# Mutating a minibinder against a Megasphaera DUF1667 domain-containing protein

Target sequence: MSTEEKYLNCINCPMGCKIHVTLNADTIITISGNTCPRGEVYARQEIINPQRMLTTTVRIQGGMLPLLPVVSQSTLPKRLIFDCVKVLQGVQIKAPVKMGDVIVHNILNSGVDIIASRDVKEKST

Starting binder, 88 residues: MNVEDLVQFFFANFPAGDDEDFEEVAKMVLKAAKKDPKKVIDEVALVFGVFDEEIAKKGKEITEVLQEYANNEISVEEAVEKFLEIRS

Predicted structure:
Amino acid sequence: MSTEEKYLNCINCPMGCKIHVTLNADTIITISGNTCPRGEVYARQEIINPQRMLTTTVRIQGGMLPLLPVVSQSTLPKRLIFDCVKVLQGVQIKAPVKMGDVIVHNILNSGVDIIASRDVKEKST
Amino acid sequence: MNVEDLVQFFFANFPAGDDEDFEEVAKMVLKAAKKDPKKVIDEVALVFGVFDEEIAKKGKEITEVLQEYANNEISVEEAVEKFLEIRS
């Protein structure tokens, strides 16, 4: 009898419930720890199609910093996160960059842009 | 996977994600730190350090755990547990 356990932090309300999910062969057996029905819905959707915000860095040339912080415009399918990080490792951007600038449009055909989350000014050499 | 990619993937799983996914990546980072502790520690400090002061402080705490593990002062299980504490 093979049972998997997952722990989730619900994002639907200020409570931030820690939700405990048990599964057998990808079938949800139990959901507990939620304080409202939205927590259960969140947990079920998260199991079927996990979504994550991606926050990481890309290399930047001539900037006050050697790395530019970036964030996904919205959540991405979790299954894409590793490949997104790999794509972003190959990206080279020239300073200056302003917060909100699109760094990668429609990453991996996800419909999601990767944007700068910080200004990086040009380095004076 | 090189150290730079690994640390960025570790960071990507650090602010959000379930504990199981984070633990898997954390063990990979710890394994890399056994081989080349200076390189891994420097990369963690760099990546976490380009964010705000709170994240940079957490990065410093993570580098201390990496050093303890690389020095054989703690087990892999203890190091992961410390990472989870820093994350929370």

The site on this DUF1667 protein centers on strand residues Thr55, Thr56, Thr57 and Pro69. Around them lie Leu65, Pro66, Leu67, the loop residues Arg52 and Arg118, and a helical face carrying Lys78, Ile81, Phe82, Val85 and Gln89. All structures and outcomes here are computed rather than measured.

## 1. p.Phe51Leu

Built from the starting design, p.Phe51Leu is predicted to be the weaker binder and is dropped. The binder's loop residue Phe51 rests against target Thr55, Thr57 and Pro69. Leucine yields no reliable bound structure, suggesting that hydrophobicity alone cannot replace the flat ring.

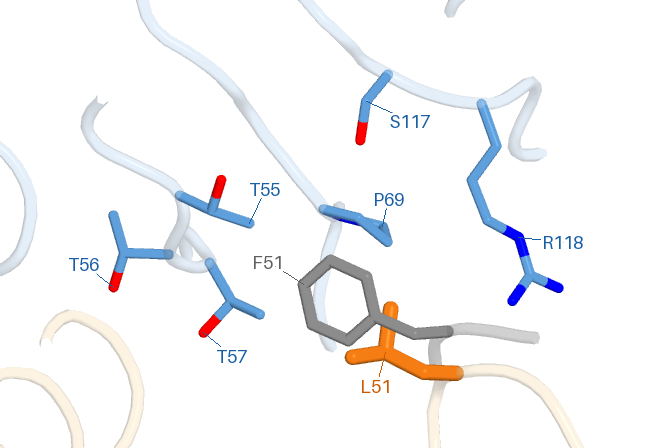
p.Phe51Leu near target Thr55, Thr57 and Pro69, with the old side chain gray, the new one orange and target residues blue. Here and below, any dashes link polar atoms that lie close in one sampled model; the description keeps to bonds found in a majority of the models.

## 2. p.Asn13Met

Incorporating p.Asn13Met is predicted to boost affinity greatly, making this the best design so far. In binder helix 1, Asn13 has no steady partner, while methionine grazes target Ile81. Binder Ala16 also gains a backbone hydrogen bond to target Arg52, and binder Phe51 reaches target Thr56. A nonpolar side chain may seat the whole helix better.

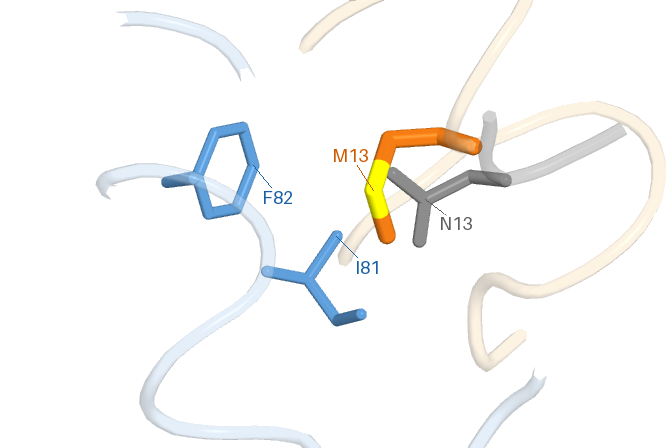
p.Asn13Met beside target Ile81 and Phe82.

## 3. p.Phe9Tyr + p.Phe51Glu

Predicted affinity for p.Phe9Tyr + p.Phe51Glu shows a steep decline, so neither stays. Binder Phe9, in helix 1, lies against target Phe82, Val85, Lys86 and Gln89, but the mutant cannot be placed reliably. Both mutations add polarity where rings were packing, and either could be responsible.

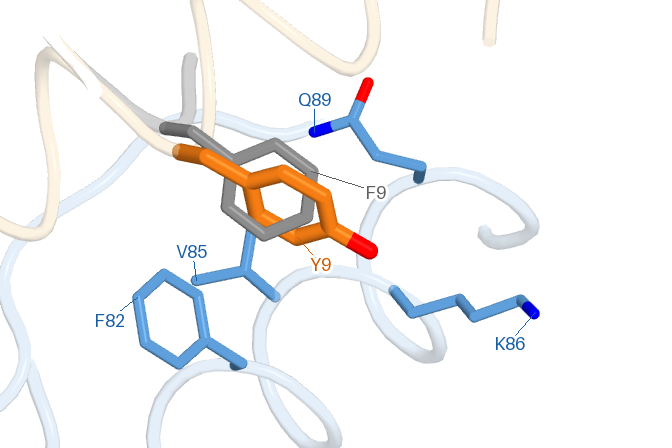
p.Phe9Tyr beside target Phe82, Val85, Lys86 and Gln89.

## 4. p.Asp5Gln + p.Leu46Arg + p.Val47Glu

The p.Asp5Gln + p.Leu46Arg + p.Val47Glu form is predicted to perform far worse and is discarded. Beforehand, binder Asp5 hydrogen-bonds to target Gln89. In binder helix 3, Leu46 covers target Pro66 and Leu67, and Val47 brushes target Thr57 and Leu67. No dependable complex emerges afterward, perhaps because charges suit this largely nonpolar patch poorly.

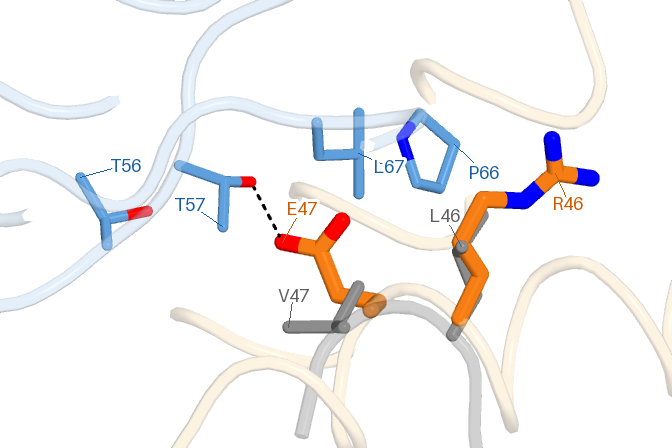
p.Leu46Arg + p.Val47Glu near target Thr57, Pro66 and Leu67.

## 5. p.Leu46Ala

The p.Leu46Ala variant is modelled as a weaker binder than the best design so far, so leucine stays. Alanine loses target Pro66 and only skims Leu67. A new backbone hydrogen bond between binder Gln8 and target Thr56 apparently cannot repay the lost packing.

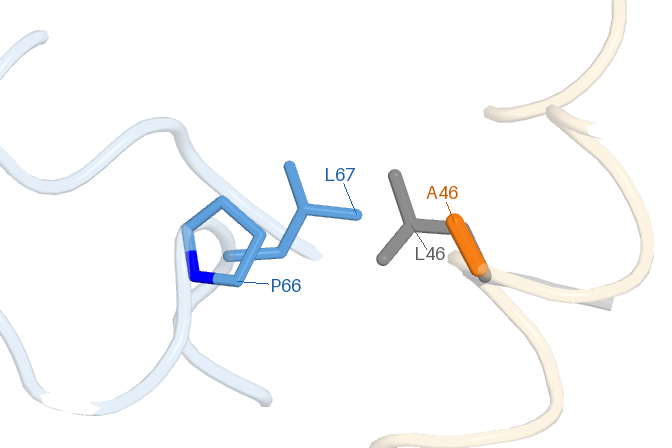
p.Leu46Ala beside target Pro66 and Leu67.

## 6. p.Gln8Glu + p.Ala33Phe + p.Leu46Glu

Incorporating p.Gln8Glu + p.Ala33Phe + p.Leu46Glu is expected to reduce affinity sharply, and none is kept. Binder position 8, in helix 1, trades hydrogen bonds with target Thr57 and Gln89 for a salt bridge to Arg59. Binder Glu46 still meets target Pro66 and Leu67, while binder Phe33, in helix 2, makes no steady contact. The lost bonds and a charge against nonpolar surface are both plausible costs.

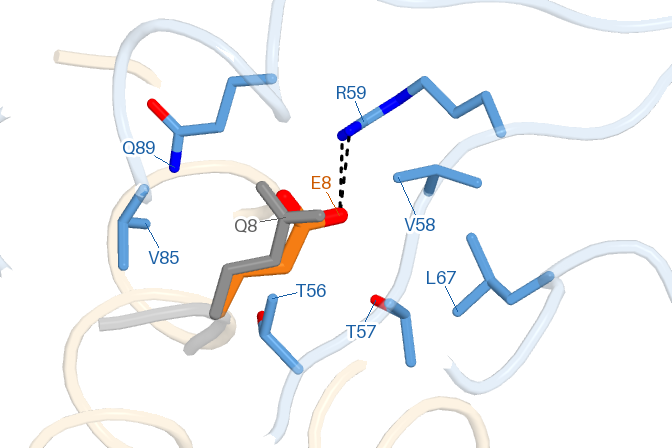
p.Gln8Glu near target Thr57, Arg59 and Gln89.

## 7. p.Gln8Asn

Computed affinity declines with p.Gln8Asn, which is dropped. Binder Gln8 hydrogen-bonds to target Thr57, including its backbone, and to Gln89. Asparagine bonds to target Thr56 and Thr57 but misses Gln89 and the Thr57 backbone, probably because it is one methylene shorter.

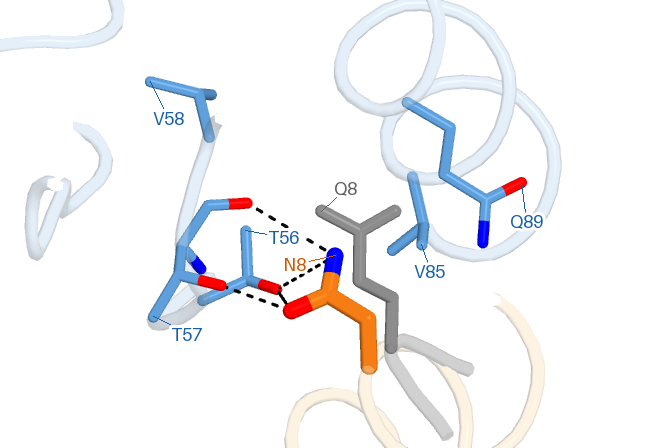
p.Gln8Asn near target Thr56, Thr57 and Gln89.

## 8. p.Val50Ala

The p.Val50Ala form is predicted to perform worse, so valine stays in binder helix 3. The backbone hydrogen bond to target Arg118 survives, but packing against target Leu65, Leu67 and Pro69 disappears. That points to a contribution from valine's branched side chain.

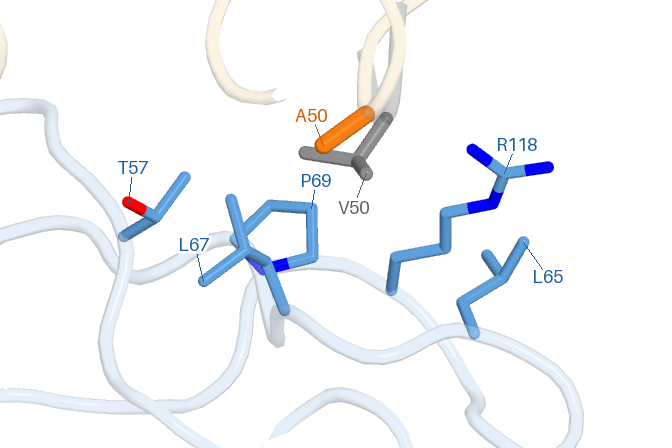
p.Val50Ala among target Leu65, Leu67, Pro69 and Arg118.

## 9. p.Gln8Ser

The p.Gln8Ser variant is predicted to bind more weakly and is set aside. Serine hydrogen-bonds to target Thr56 instead of Thr57 and Gln89, and binder Phe51 loses its contact with target Thr56. A short polar group seems unable to span what glutamine does.

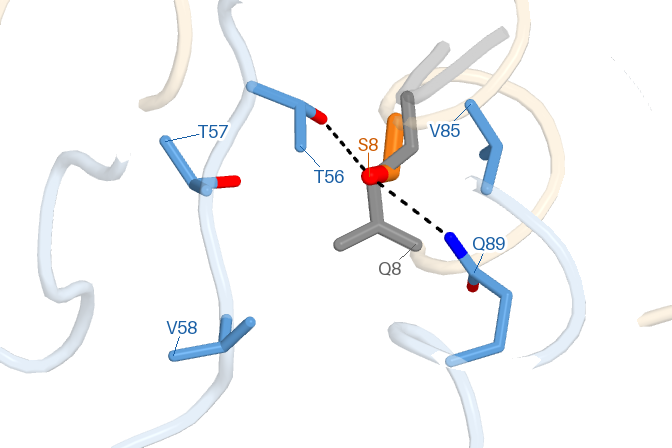
p.Gln8Ser near target Thr56, Thr57 and Gln89.

## 10. p.Phe9Leu + p.Val47Thr

Incorporating p.Phe9Leu + p.Val47Thr is predicted to boost affinity, and both carry forward. Binder Leu9 keeps target Phe82 and Val85 while releasing Lys86 and Gln89. Binder Thr47, like valine, only brushes target Thr57 and Leu67. Binder Gln8 gains a backbone hydrogen bond to target Thr56, so the smaller leucine may let helix 1 settle, although neither mutation is tested alone.

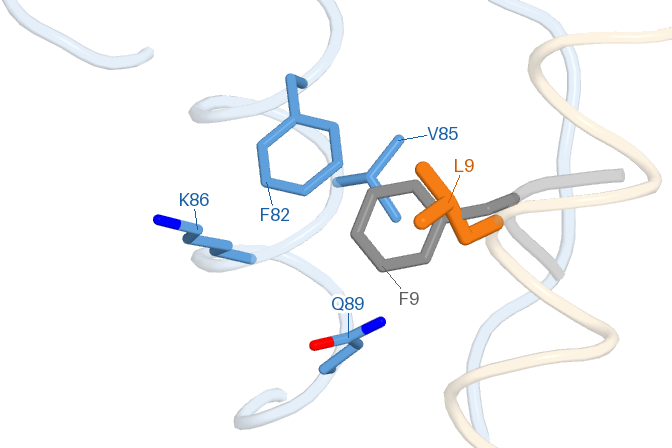
p.Phe9Leu beside target Phe82, Val85, Lys86 and Gln89.

## 11. p.Gln8Glu

Predicted affinity with p.Gln8Glu alone falls below the best design so far, so glutamine stays. Glutamate still leans on target Gln89 but loses the hydrogen bonds to it, Thr56 and Thr57. Since the length is similar, the likely problem is replacing a neutral amide with a charged group that cannot donate hydrogen bonds.

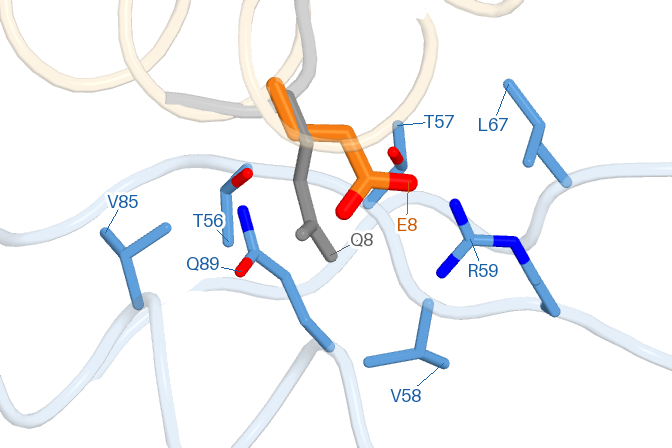
p.Gln8Glu near target Thr56, Thr57 and Gln89.

## 12. p.Ala32Lys

The p.Ala32Lys form is predicted to perform on a par with the best design so far and is not adopted. Neither residue at this binder helix 2 position steadily contacts the target. Binder Gln8 loses its hydrogen bond to target Gln89 at no evident cost.

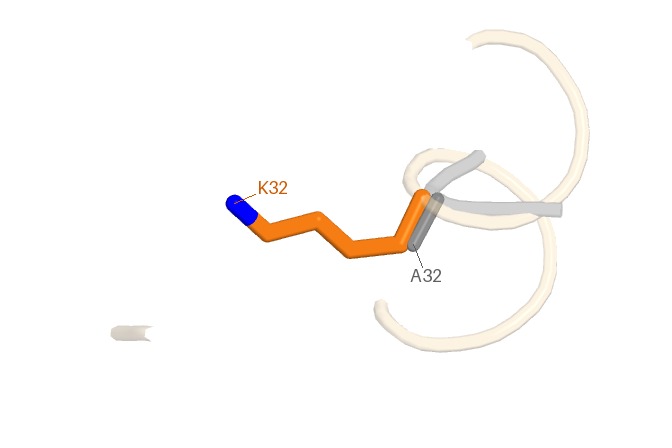
p.Ala32Lys, with no target residue close enough to draw.

## 13. p.Ala12Leu + p.Ala16Arg

The p.Ala12Leu + p.Ala16Arg variant is modelled as a much weaker binder and is discarded. In binder helix 1, Ala12 lightly touches target Leu54, Thr55, Thr56 and Val85, whereas leucine presses against Ile81, Phe82 and Val85. Binder Arg16 loses alanine's packing and backbone bond with target Arg52.

Binder Glu4 gains target Arg59, but binder Gln8 loses its bond to target Thr56 and its packing with Gln89, and binder Leu9 leaves target Val85. Crowding or charge repulsion could be shifting the helix.

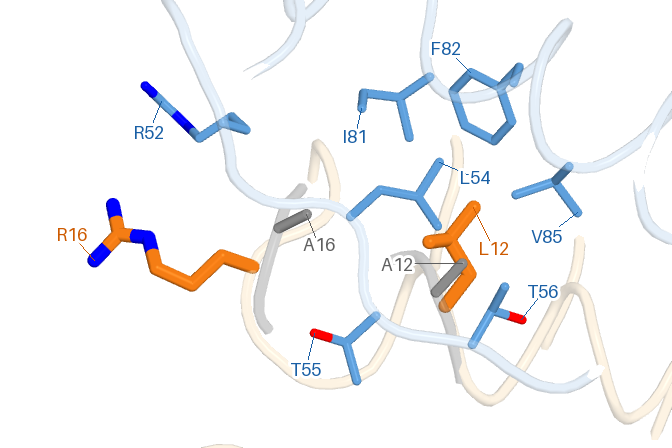
p.Ala12Leu + p.Ala16Arg near target Arg52, Ile81, Phe82 and Val85.

## 14. p.Met13Phe

Incorporating p.Met13Phe is expected to leave affinity about the same, so methionine stays. The ring sits more fully against target Ile81 and Phe82, which methionine only grazes. Either nonpolar side chain appears sufficient.

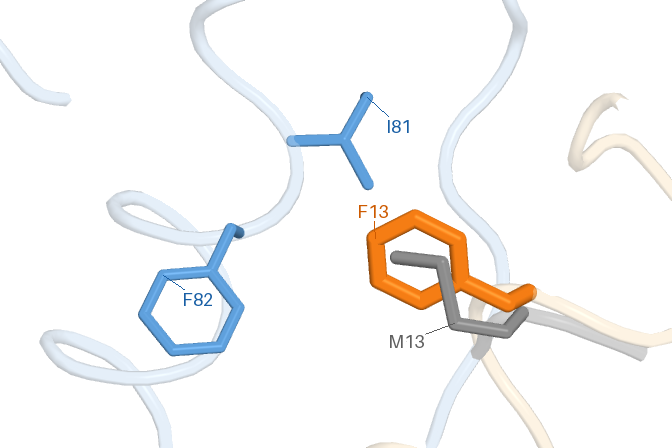
p.Met13Phe beside target Ile81 and Phe82.

## 15. p.Pro15Val + p.Leu46Ala + p.Ile62Val

Computed affinity for p.Pro15Val + p.Leu46Ala + p.Ile62Val shows little change, and the set is not kept. Binder Ala46 again loses target Pro66 and only skims Leu67. Binder Val15, in helix 1, brushes target Thr55, binder Val25 gains target Phe82, and position 62 in helix 4 has no steady contact. Since p.Leu46Ala alone hurt an earlier design, its companions may be compensating.

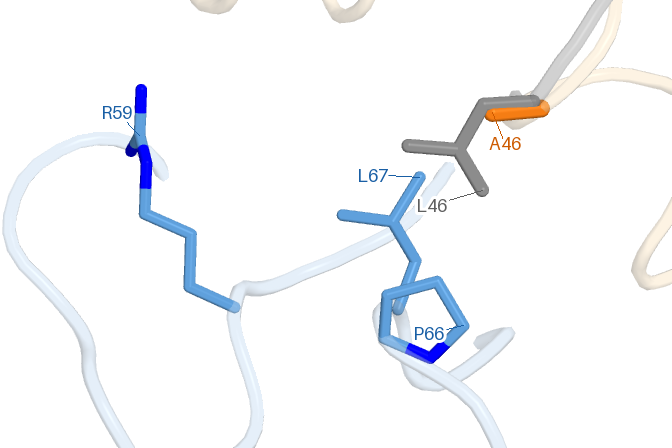
p.Leu46Ala near target Arg59, Pro66 and Leu67.

## 16. p.Phe51Tyr

The p.Phe51Tyr form is predicted to perform far worse and is dropped. Tyrosine keeps target Thr55 and Pro69 and hydrogen-bonds to the Thr56 backbone, but loses packing against Thr56 and Thr57. Accommodating the hydroxyl probably displaces the ring, costing more than the bond returns.

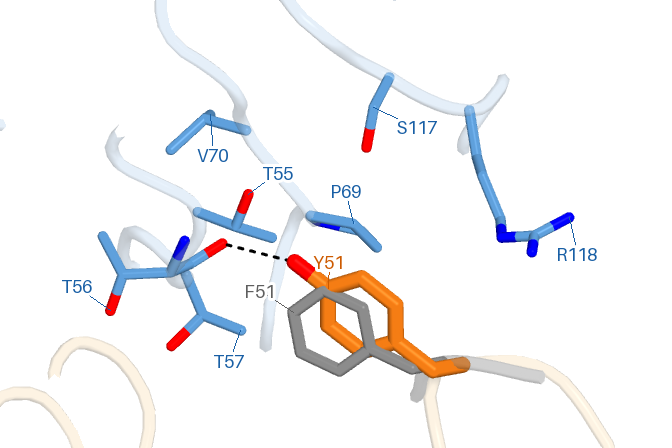
p.Phe51Tyr among target Thr55, Thr56, Thr57 and Pro69.

## 17. p.Asn72Gly + p.Ser88Asn

The p.Asn72Gly + p.Ser88Asn variant is predicted to bind about as well as the best design so far and is not adopted. Both binder loop positions lack steady target contacts before and after, which fits the result.

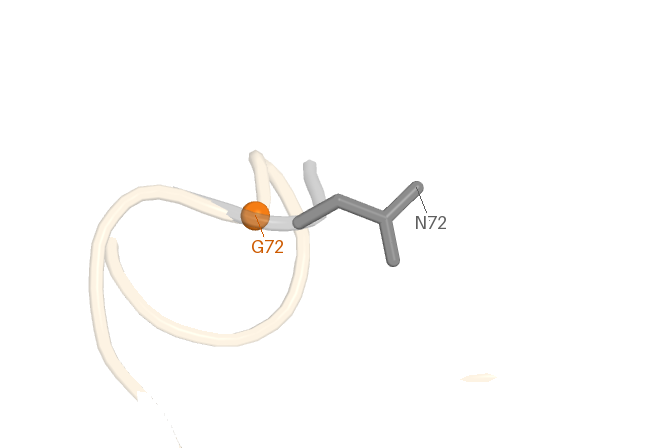
p.Asn72Gly, with no target residue close enough to draw.

## 18. p.Asn2Ser + p.Phe11Met + p.Pro15Val

Incorporating p.Asn2Ser + p.Phe11Met + p.Pro15Val is predicted to boost affinity, and all are kept. In binder helix 1, Met11 preserves phenylalanine's contacts with target Thr55 and Thr56, and Val15 adds packing against target Thr55. Binder loop position 2 remains without a partner.

Binder Gln8 now lies against target Thr57 but loses its bond to Gln89, and binder Val50 picks up target Leu65. Replacing proline may help both the helix and its packing, but no mutation is isolated here.

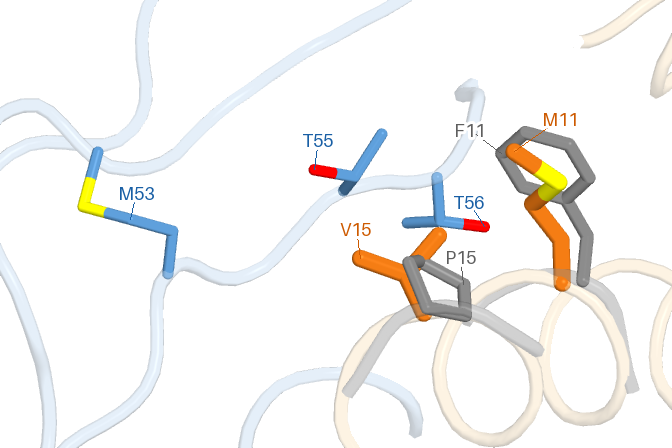
p.Phe11Met + p.Pro15Val near target Met53, Thr55 and Thr56.

## The final design and what this target wants

The overall best comes from step 18 and is predicted to bind far better than the start, with a confidently modelled interface. It carries p.Asn2Ser + p.Phe9Leu + p.Phe11Met + p.Asn13Met + p.Pro15Val + p.Val47Thr.

Final sequence: MSVEDLVQLFMAMFVAGDDEDFEEVAKMVLKAAKKDPKKVIDEVALTFGVFDEEIAKKGKEITEVLQEYANNEISVEEAVEKFLEIRS

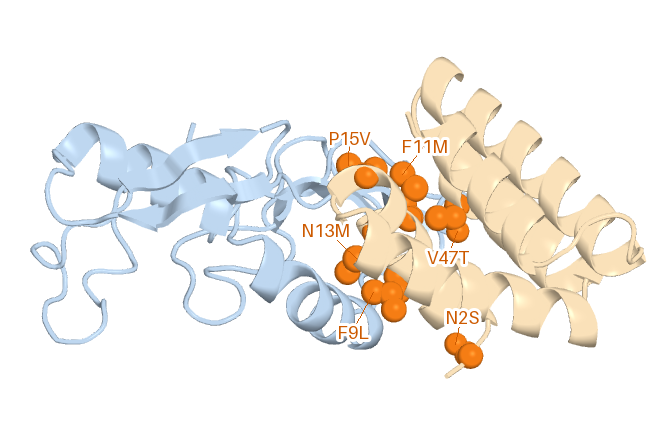
The final complex, with the target pale blue, the binder pale orange and side chains that differ from the start as orange spheres.

Along the target's Thr55 to Thr57 strand, the predictions favor two binder anchors: an unsubstituted phenyl ring at position 51 and glutamine's long, neutral amide at 8. Around them they favor nonpolar packing, with binder Leu46 and Val50 over target Leu65, Pro66, Leu67 and Pro69, and methionine or phenylalanine at 13 facing target Ile81 and Phe82. Binder Leu9, Met11 and Val15 fit this pattern, though their support comes from combined mutations. Binder Asp18 and Asp21 form salt bridges to target Lys78, but their importance is untested.

The predictions disfavor leucine or tyrosine at binder position 51, shorter or acidic residues at 8, and alanine alone at 46 or 50. More tentatively, they argue against charges at 46, 47 or 51, and against enlarging Ala12 and Ala16 together.